Target sequence, toxin YoeB from Candidatus Collierbacteria: MFTILPIDPEVIDQAKKHNLSKKFQKCCDLIVTNIVHPSLNVELMKPKQLEIYSFRIDRKYRALFLYQDNKQAIEIVAITVHYH

Starting antibody Fv, heavy and light variable domains: VH: DVQLQESGPSLVKPSQTLSLTCSVTGDSFTSSYSSWIRKFPGNRLEYMGYVDSDGSTDYNPSLKSRISITRDTSKNQYYLDLNSVTTEDTATYYCANGKKGYWGQGTLVTVSA VL: DIVLTQSPATLSVTPGNSVSLSCRASQSVDVFLHWYQQKSHESPRLLIKYASVLESGIPSRFRGRGRGTRFRLSINSVETEDFGMYFCQQMLDNHFTFGGGTKLEIK

Here is the predicted structure of the unmutated complex.
Amino acid sequence: MFTILPIDPEVIDQAKKHNLSKKFQKCCDLIVTNIVHPSLNVELMKPKQLEIYSFRIDRKYRALFLYQDNKQAIEIVAITVHYH
Amino acid sequence: DVQLQESGPSLVKPSQTLSLTCSVTGDSFTSSYSSWIRKFPGNRLEYMGYVDSDGSTDYNPSLKSRISITRDTSKNQYYLDLNSVTTEDTATYYCANGKKGYWGQGTLVTVSA
Amino acid sequence: DIVLTQSPATLSVTPGNSVSLSCRASQSVDVFLHWYQQKSHESPRLLIKYASVLESGIPSRFRGRGRGTRFRLSINSVETEDFGMYFCQQMLDNHFTFGGGTKLEIK
Repeated sequence: MFTILPIDPEVIDQAKKHNLSKKFQKCCDLIVTNIVHPSLNVELMKPKQLEIYSFRIDRKYRALFLYQDNKQAIEIVAITVHYH
Repeated sequence: DVQLQESGPSLVKPSQTLSLTCSVTGDSFTSSYSSWIRKFPGNRLEYMGYVDSDGSTDYNPSLKSRISITRDTSKNQYYLDLNSVTTEDTATYYCANGKKGYWGQGTLVTVSA
Repeated sequence: DIVLTQSPATLSVTPGNSVSLSCRASQSVDVFLHWYQQKSHESPRLLIKYASVLESGIPSRFRGRGRGTRFRLSINSVETEDFGMYFCQQMLDNHFTFGGGTKLEIK
């Protein structure tokens, strides 16, 4: 179980800008209880040494996050377009 | 909190190897990457390269033939070797923890005959 | 290499006024751009990460915006402690290049 650190208002605004607020909140609720849930599709981003992770919000958008506090907390830092 | 401290000579002669040590304290968890950055006179910053937790390295292409970054996990230390230095390598050298954005206080290295 | 161009090179401001600093990337870095402050005789200090997220302990008068190739750092109501150098850094590729810096100085 993880704590989500307070989300920067700029990230909330990014979710609003793309009409993702409800989906984003559902993902946040899910990640704190089950980070390995298949719908989240948590990925380690490249370059891997920066230890930046992402979770899926929908088919187009992902949230970028960092682990904090010895992997007991998550800091969400951006909403980005899913890149293949 | 993680603390980083650079150490090494403050004066190096041209054509020699500049060797610096970064000592990391306050967190035995050095599993992320460690990097070296330098600041030239005139305030230009240059990223030099990193070594990650598995020993993998990547270097700035402009330095690739002259640079080596290594680590000793038993001592919580990272090392910079820059070969064949010239006066243009005069700079303040920093080590940094890229994940947390922590920088050491820096050490000025002057390259002079 | 990804080139970051900061403008202006020097910005003179009276405390209490607001300023905006520019960083432009030669190609898209998406949100992988950080802002640092470096005062005289100090190490660089991270201010803004991932274009817009305030680092812990940084005053809320600092604000980052942008995505892709155009980024701005705003300082609302500049304080005397804010004078110094400001750098952007891209974190998209392993070269992690820096901009040339903007000097913020008292008018």

The site on YoeB combined a hydrophobic strand surface (L64, L66, V77, A78) with the neighboring stretch from P47 to I52, which presented both nonpolar and polar side chains. The acidic target residues D8, E10, E51 and E75 lay around it. In the starting design, the light chain covered the strands and reached the helix bearing target E10 and Q14, while the heavy chain met target K48 to E51. Residues are numbered sequentially along each chain. All structures and rankings described here came from computation, and no affinity was measured.

The variant light F96L scored below the starting design. In CDR-L3, the phenylalanine had packed against target P47 and L50, whereas the leucine variant could not be placed on the target with confidence. A broad ring may have covered these residues better than a smaller, branched side chain could.

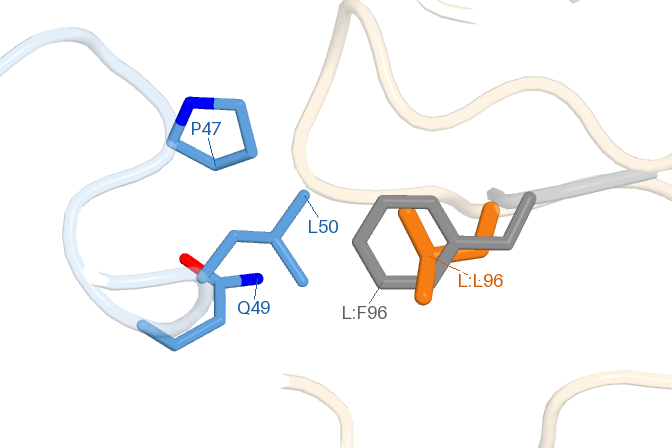
Light F96L near target P47, Q49 and L50, with the old side chain in gray, the new one in orange and target residues in blue. Here and below, any dashes link polar atoms that lie close in one sampled model; only those that persist from model to model count as bonds in the text.

Light N94L, also in CDR-L3, ranked about level with the starting design. The asparagine had only grazed target P47 and Q49, and leucine packed against both as well as L50. However, heavy D54 lost its salt bridge to target K48, and light F96 lost touch with P47. Gains and losses may have canceled, and the starting design was retained.

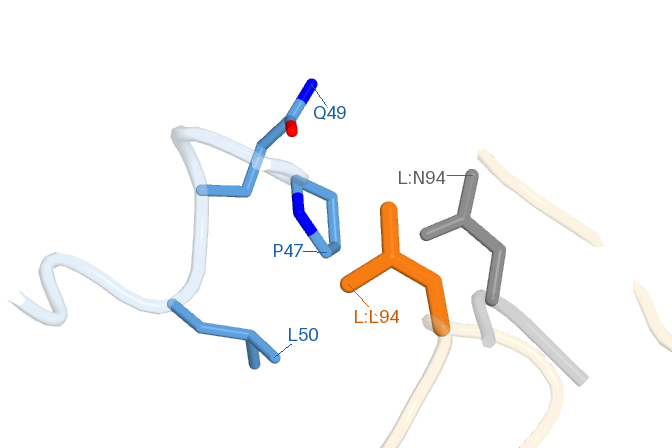
Light N94L beside target P47, Q49 and L50.

Heavy K99N + light L54R was a better predicted binder and became the current lead. In CDR-H3, the lysine had packed against target E51 and formed a salt bridge with it; the asparagine instead hydrogen-bonded to the backbone of target L50. In CDR-L2, arginine preserved leucine's backbone hydrogen bond to target D8. A short amide suits an exposed peptide group, and a positive charge could suit the acidic surroundings of D8, but neither mutation was tested alone.

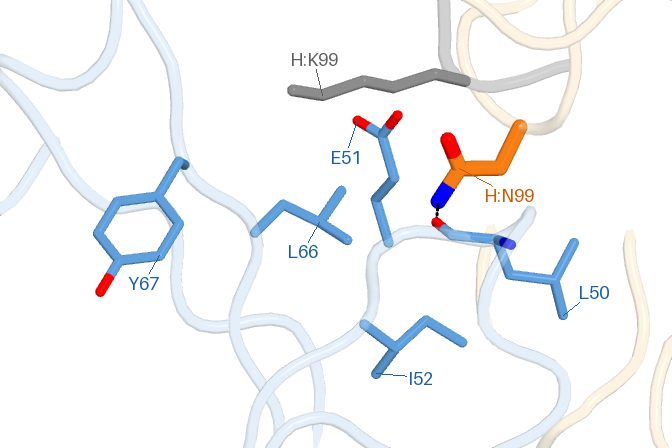
Heavy K99N among target L50, E51, I52, L66 and Y67.

With light S52Q, the score fell below that of the current lead. This CDR-L2 serine had packed against target E10 and hydrogen-bonded to Q14, and glutamine kept only the packing. Its longer side chain may have been awkward to accommodate so close to the helix.

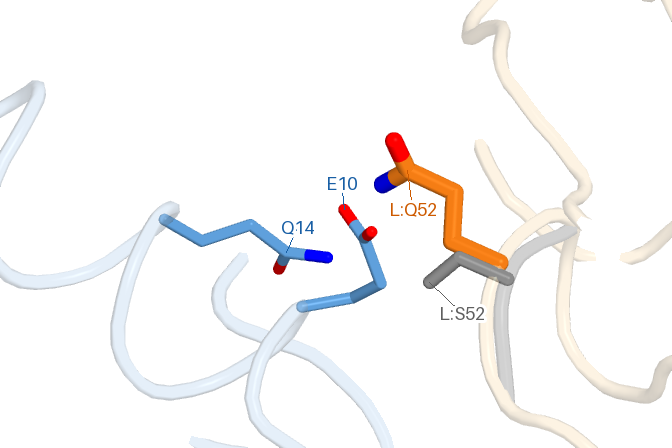
Light S52Q next to target E10 and Q14.

Light D30E was predicted to diminish binding. The CDR-L1 aspartate had made a hydrogen bond to target T80, while glutamate merely brushed Y83. The charge was unchanged, which suggested that reach mattered: an extra methylene probably carried the carboxylate past its partner.

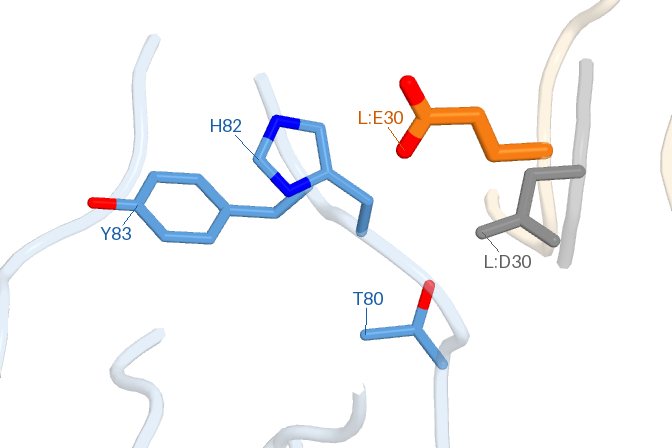
Light D30E with target T80, H82 and Y83.

Heavy D52I + light V31I ranked far lower than the current lead. Heavy D52, in CDR-H2, had made no consistent contact with the target, and light V31, in CDR-L1, had rested against target A78. The variant yielded no reliable pose. Isoleucine might have crowded A78, or removing the aspartate might have disturbed the heavy loop, and the pairing left these possibilities unresolved.

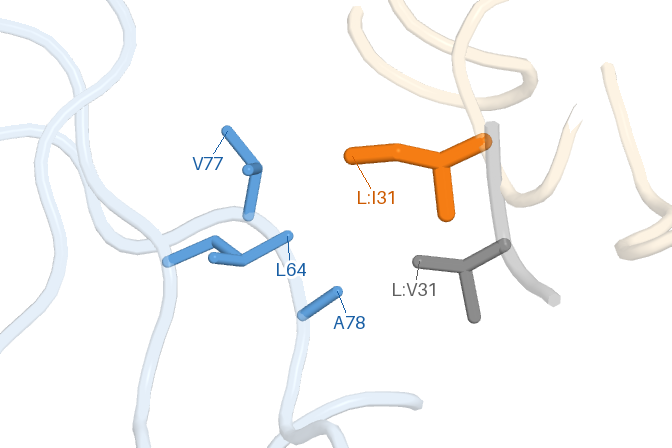
Light V31I facing target L64, V77 and A78.

Light M91V + F96N scored far below the current lead. Both original CDR-L3 residues had packed against target L50. Afterward, valine made only glancing contact with it, and asparagine had no stable partner on the target. Shrinking both side chains and making one polar probably left the leucine poorly covered, although this variant alone could not apportion the loss.

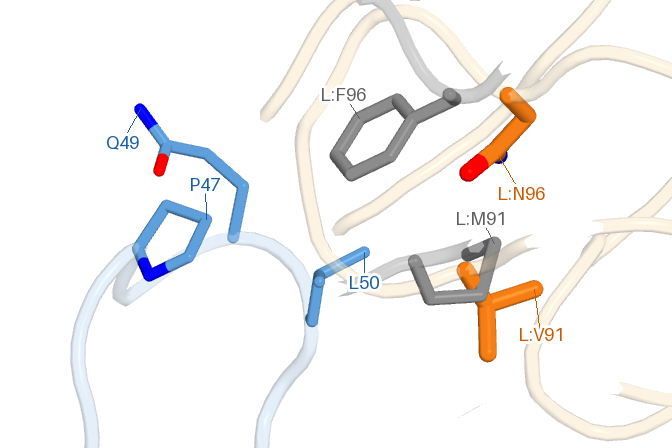
Light M91V + F96N around target P47, Q49 and L50.

Heavy D54T + light Y50D was a much poorer predicted binder, and its placement on the target was uncertain. Heavy D54, in CDR-H2, had no persistent target contact in the current lead, whereas light Y50, in CDR-L2, lay against target I52, L66 and V77. Burying a carboxylate on such a nonpolar patch is costly, making Y50D the likelier cause, though the heavy mutation may have contributed.

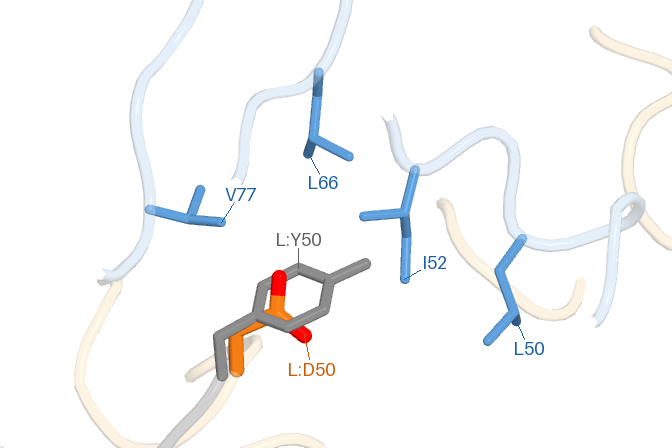
Light Y50D, laid onto the earlier design's pose, with target L50, I52, L66 and V77.

For light F32W + Y50I, the ranking was lower than the current lead's. Tryptophan in CDR-L1 retained phenylalanine's contacts with target I52 and L64 and also reached M45. Isoleucine kept tyrosine's contacts with I52 and V77 but exchanged L66 for L64.

The pose shifted, bringing heavy Y33, heavy N99 and light H34 against target K48, E51 and L50, respectively. Meanwhile, heavy Y50 let go of target Q49, and light K49 lost its salt bridge to target E75. Preserving hydrophobic character was apparently insufficient when the shapes changed.

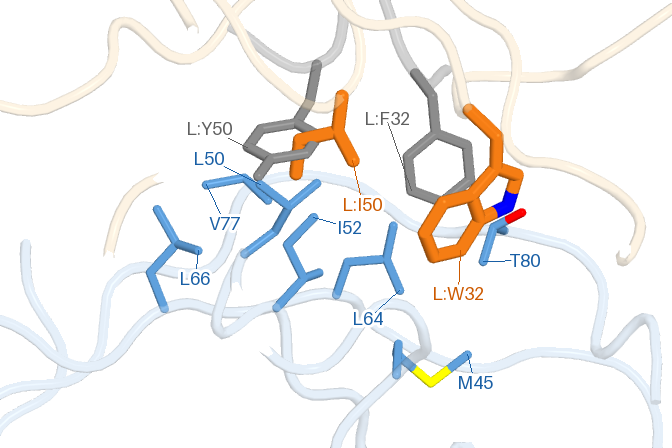
Light F32W + Y50I with target M45, L50, I52, L64, L66, V77 and T80.

The CDR-H2 variant heavy Y50L + D52E scored below the current lead. Leucine still packed against target Q49 but could not reproduce the tyrosine's hydrogen bond to it. Glutamate reached Q49, where aspartate had made no steady contact, but also brought its negative charge close to target E51. The missing bond, the repulsion or both could have accounted for the decline.

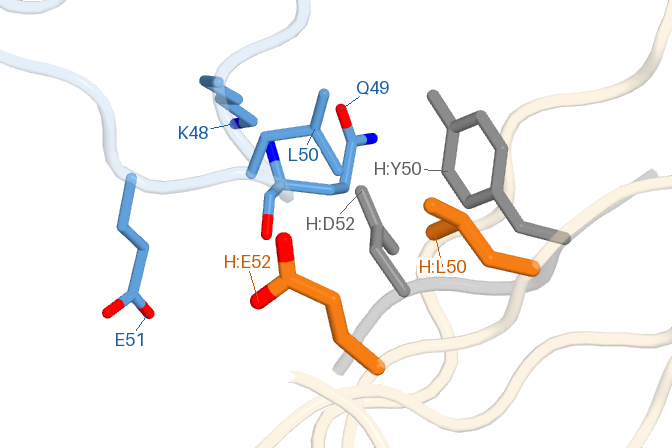
Heavy Y50L + D52E alongside target K48, Q49, L50 and E51.

Heavy Y33F + light Y50E was predicted to diminish binding greatly. Heavy Y33, in CDR-H1, had packed against target Q49, and light Y50 against target I52, L66 and V77; no dependable pose emerged for the variant. Y33F removed only a hydroxyl, while Y50E again directed an acid toward a hydrophobic patch. The parallel with Y50D pointed to the light mutation without isolating it.

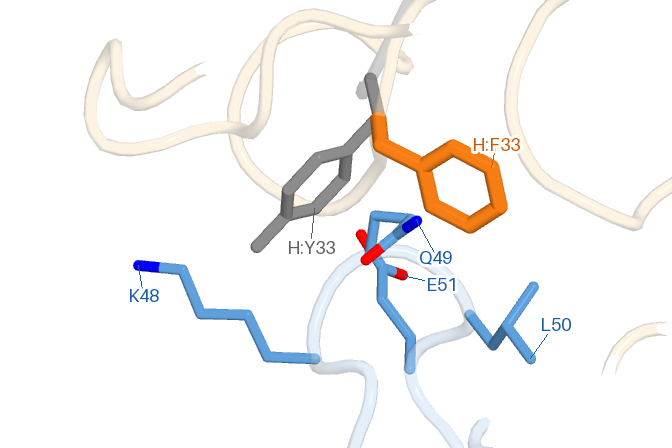
Heavy Y33F, laid onto the earlier design's pose, with target K48, Q49, L50 and E51.

Light S52A scored about the same as the current lead and was not carried forward. Alanine kept the packing against target E10 and gave up serine's hydrogen bond to Q14. That bond thus seemed dispensable, and the earlier cost of glutamine was more plausibly a matter of size.

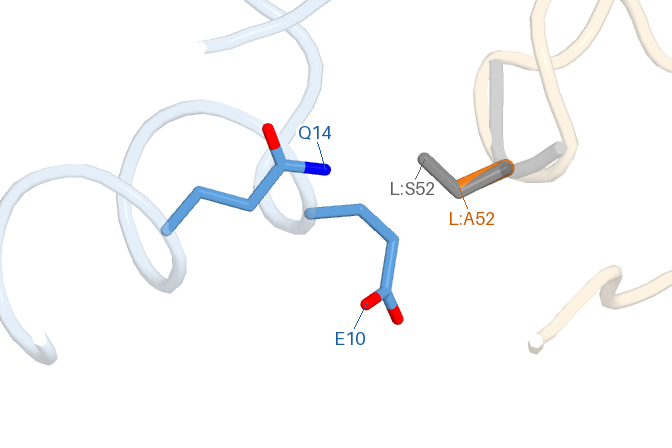
Light S52A beside target E10 and Q14.

Heavy N99E ranked far lower than the current lead. Asparagine had hydrogen-bonded to the backbone of target L50, and with glutamate the complex could not be modelled confidently. A carboxylate cannot donate a hydrogen bond as an amide can, and it was probably repelled by target E51, with which the original lysine had paired.

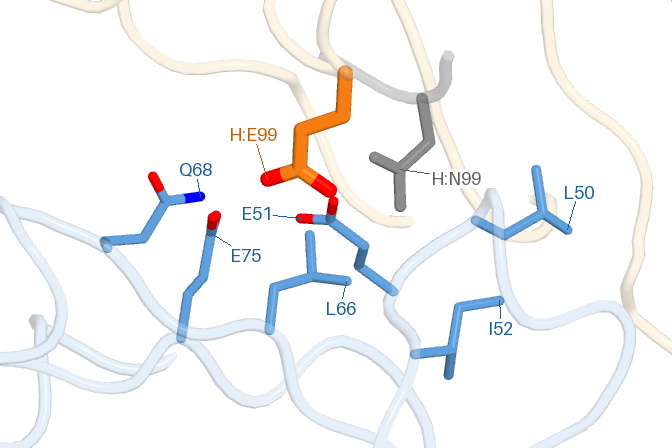
Heavy N99E, laid onto the earlier design's pose, with target L50, E51, I52, L66, Q68 and E75.

Light M91V on its own was predicted to boost binding greatly, and this variant became the current lead. Valine packed against target L50, as methionine had, but the surrounding contacts rearranged. Light F32 moved from target I52 to L50, light K49 took over target L66 from light Y50, and light R54 lost its backbone hydrogen bond to target D8.

A compact, less flexible side chain may have let the neighboring residues settle around L50, although the contacts did not fully explain so large a gain. The result also implicated F96N, alone or in combination with valine, in the earlier double variant's decline.

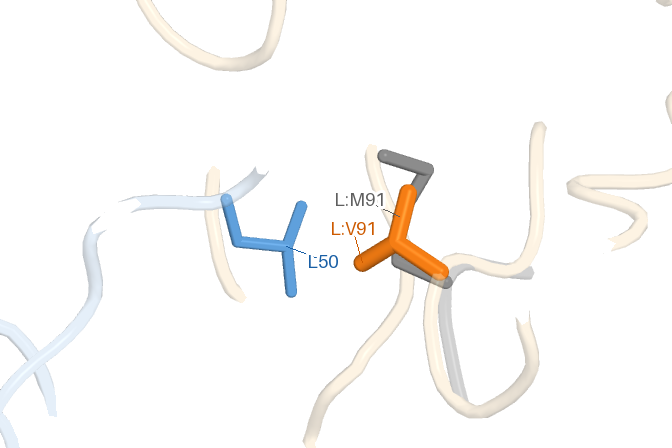
Light M91V against target L50.

Light S52A + V53T left the ranking essentially unchanged. Alanine packed against target E10 as serine had. Threonine, similar in shape to valine, kept the contacts with target D8 and V77 and added a hydrogen bond to the V77 backbone. Light R54 gained a backbone hydrogen bond and a salt bridge to D8, and heavy Y33 reached target L50. The new polar bonds may only have repaid the cost of displacing water, and the current lead stayed in place.

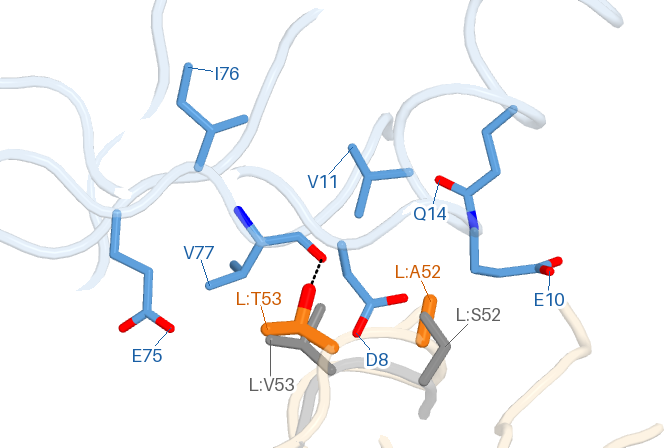
Light S52A + V53T with target D8, E10, V11, Q14, E75, I76 and V77.

Light S52A + N94L scored far below the current lead. Alanine again preserved the contact with target E10. In this lead, however, light N94 hydrogen-bonded to target Q49, and leucine traded that bond for packing against P47, Q49 and L50. Heavy Y33 gained target L50, while light F32 returned from L50 to I52, and target L66 passed from light K49 back to light Y50. Since S52A had been tolerated before, suspicion fell on N94L.

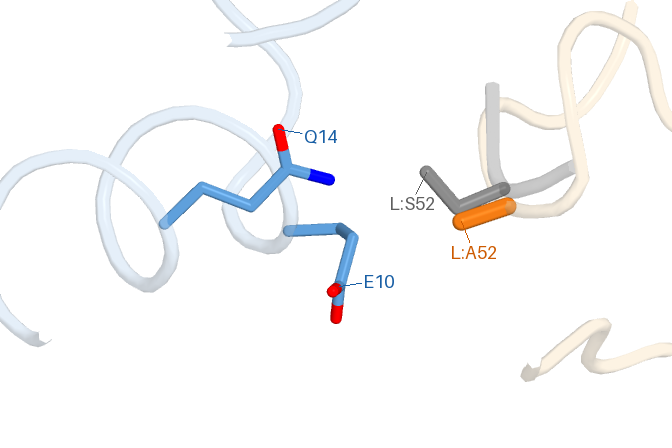
Light S52A near target E10 and Q14.

By itself, light N94L was also a much poorer predicted binder than the current lead. The hydrogen bond to target Q49 disappeared, and leucine packed only against P47. Heavy Y33 again gained target L50, but light F32 lost it, and light K49 lost target L66. The same mutation had been neutral in the starting design, where the asparagine hardly touched the target. Its cost apparently depended on whether the amide was already engaged with Q49.

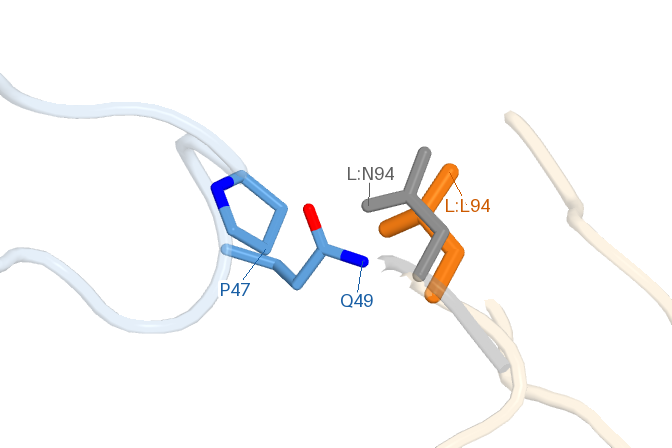
Light N94L next to target P47 and Q49.

The best design overall carried heavy K99N and light L54R + M91V. It ranked far higher than the starting design, and its interface was predicted with confidence.

Final sequences: VH: DVQLQESGPSLVKPSQTLSLTCSVTGDSFTSSYSSWIRKFPGNRLEYMGYVDSDGSTDYNPSLKSRISITRDTSKNQYYLDLNSVTTEDTATYYCANGNKGYWGQGTLVTVSA VL: DIVLTQSPATLSVTPGNSVSLSCRASQSVDVFLHWYQQKSHESPRLLIKYASVRESGIPSRFRGRGRGTRFRLSINSVETEDFGMYFCQQVLDNHFTFGGGTKLEIK

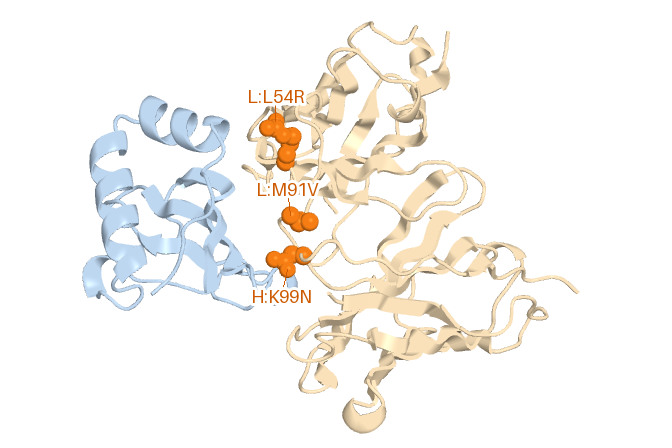
The final complex, with the target in pale blue, the binder in pale orange and the side chains that differ from the start as orange spheres.

For this target, the predictions favored close nonpolar packing around its L50, supplied by a compact valine at light 91 and phenylalanines at light 32 and 96. The best model covered the adjoining hydrophobic surface with light Y50 on target I52 and V77, light F32 on L64 and light V31 on A78. Among polar residues, the predictions favored aspartate at light 30 for target T80, asparagine at light 94 for Q49, and a small side chain at light 52. Heavy Y33 and Y50 packed against Q49, and heavy N99 against L50. At the rim, heavy K100 and the light framework residues K49 and R63 paired with target E51, E75 and E10, respectively, and light R67 hydrogen-bonded to target Q14 and the I79 backbone, though none of these binder residues was varied.

The predictions disfavored an acid at heavy 99, longer side chains at light 30 and 52, loss of the ring at light 96, and leucine at light 94 once the bond to Q49 had formed. Paired mutations also argued, less directly, against acids at light 50. Added contacts alone did not reliably raise a design's rank, and a mutation tolerated in one lead could be costly in the next.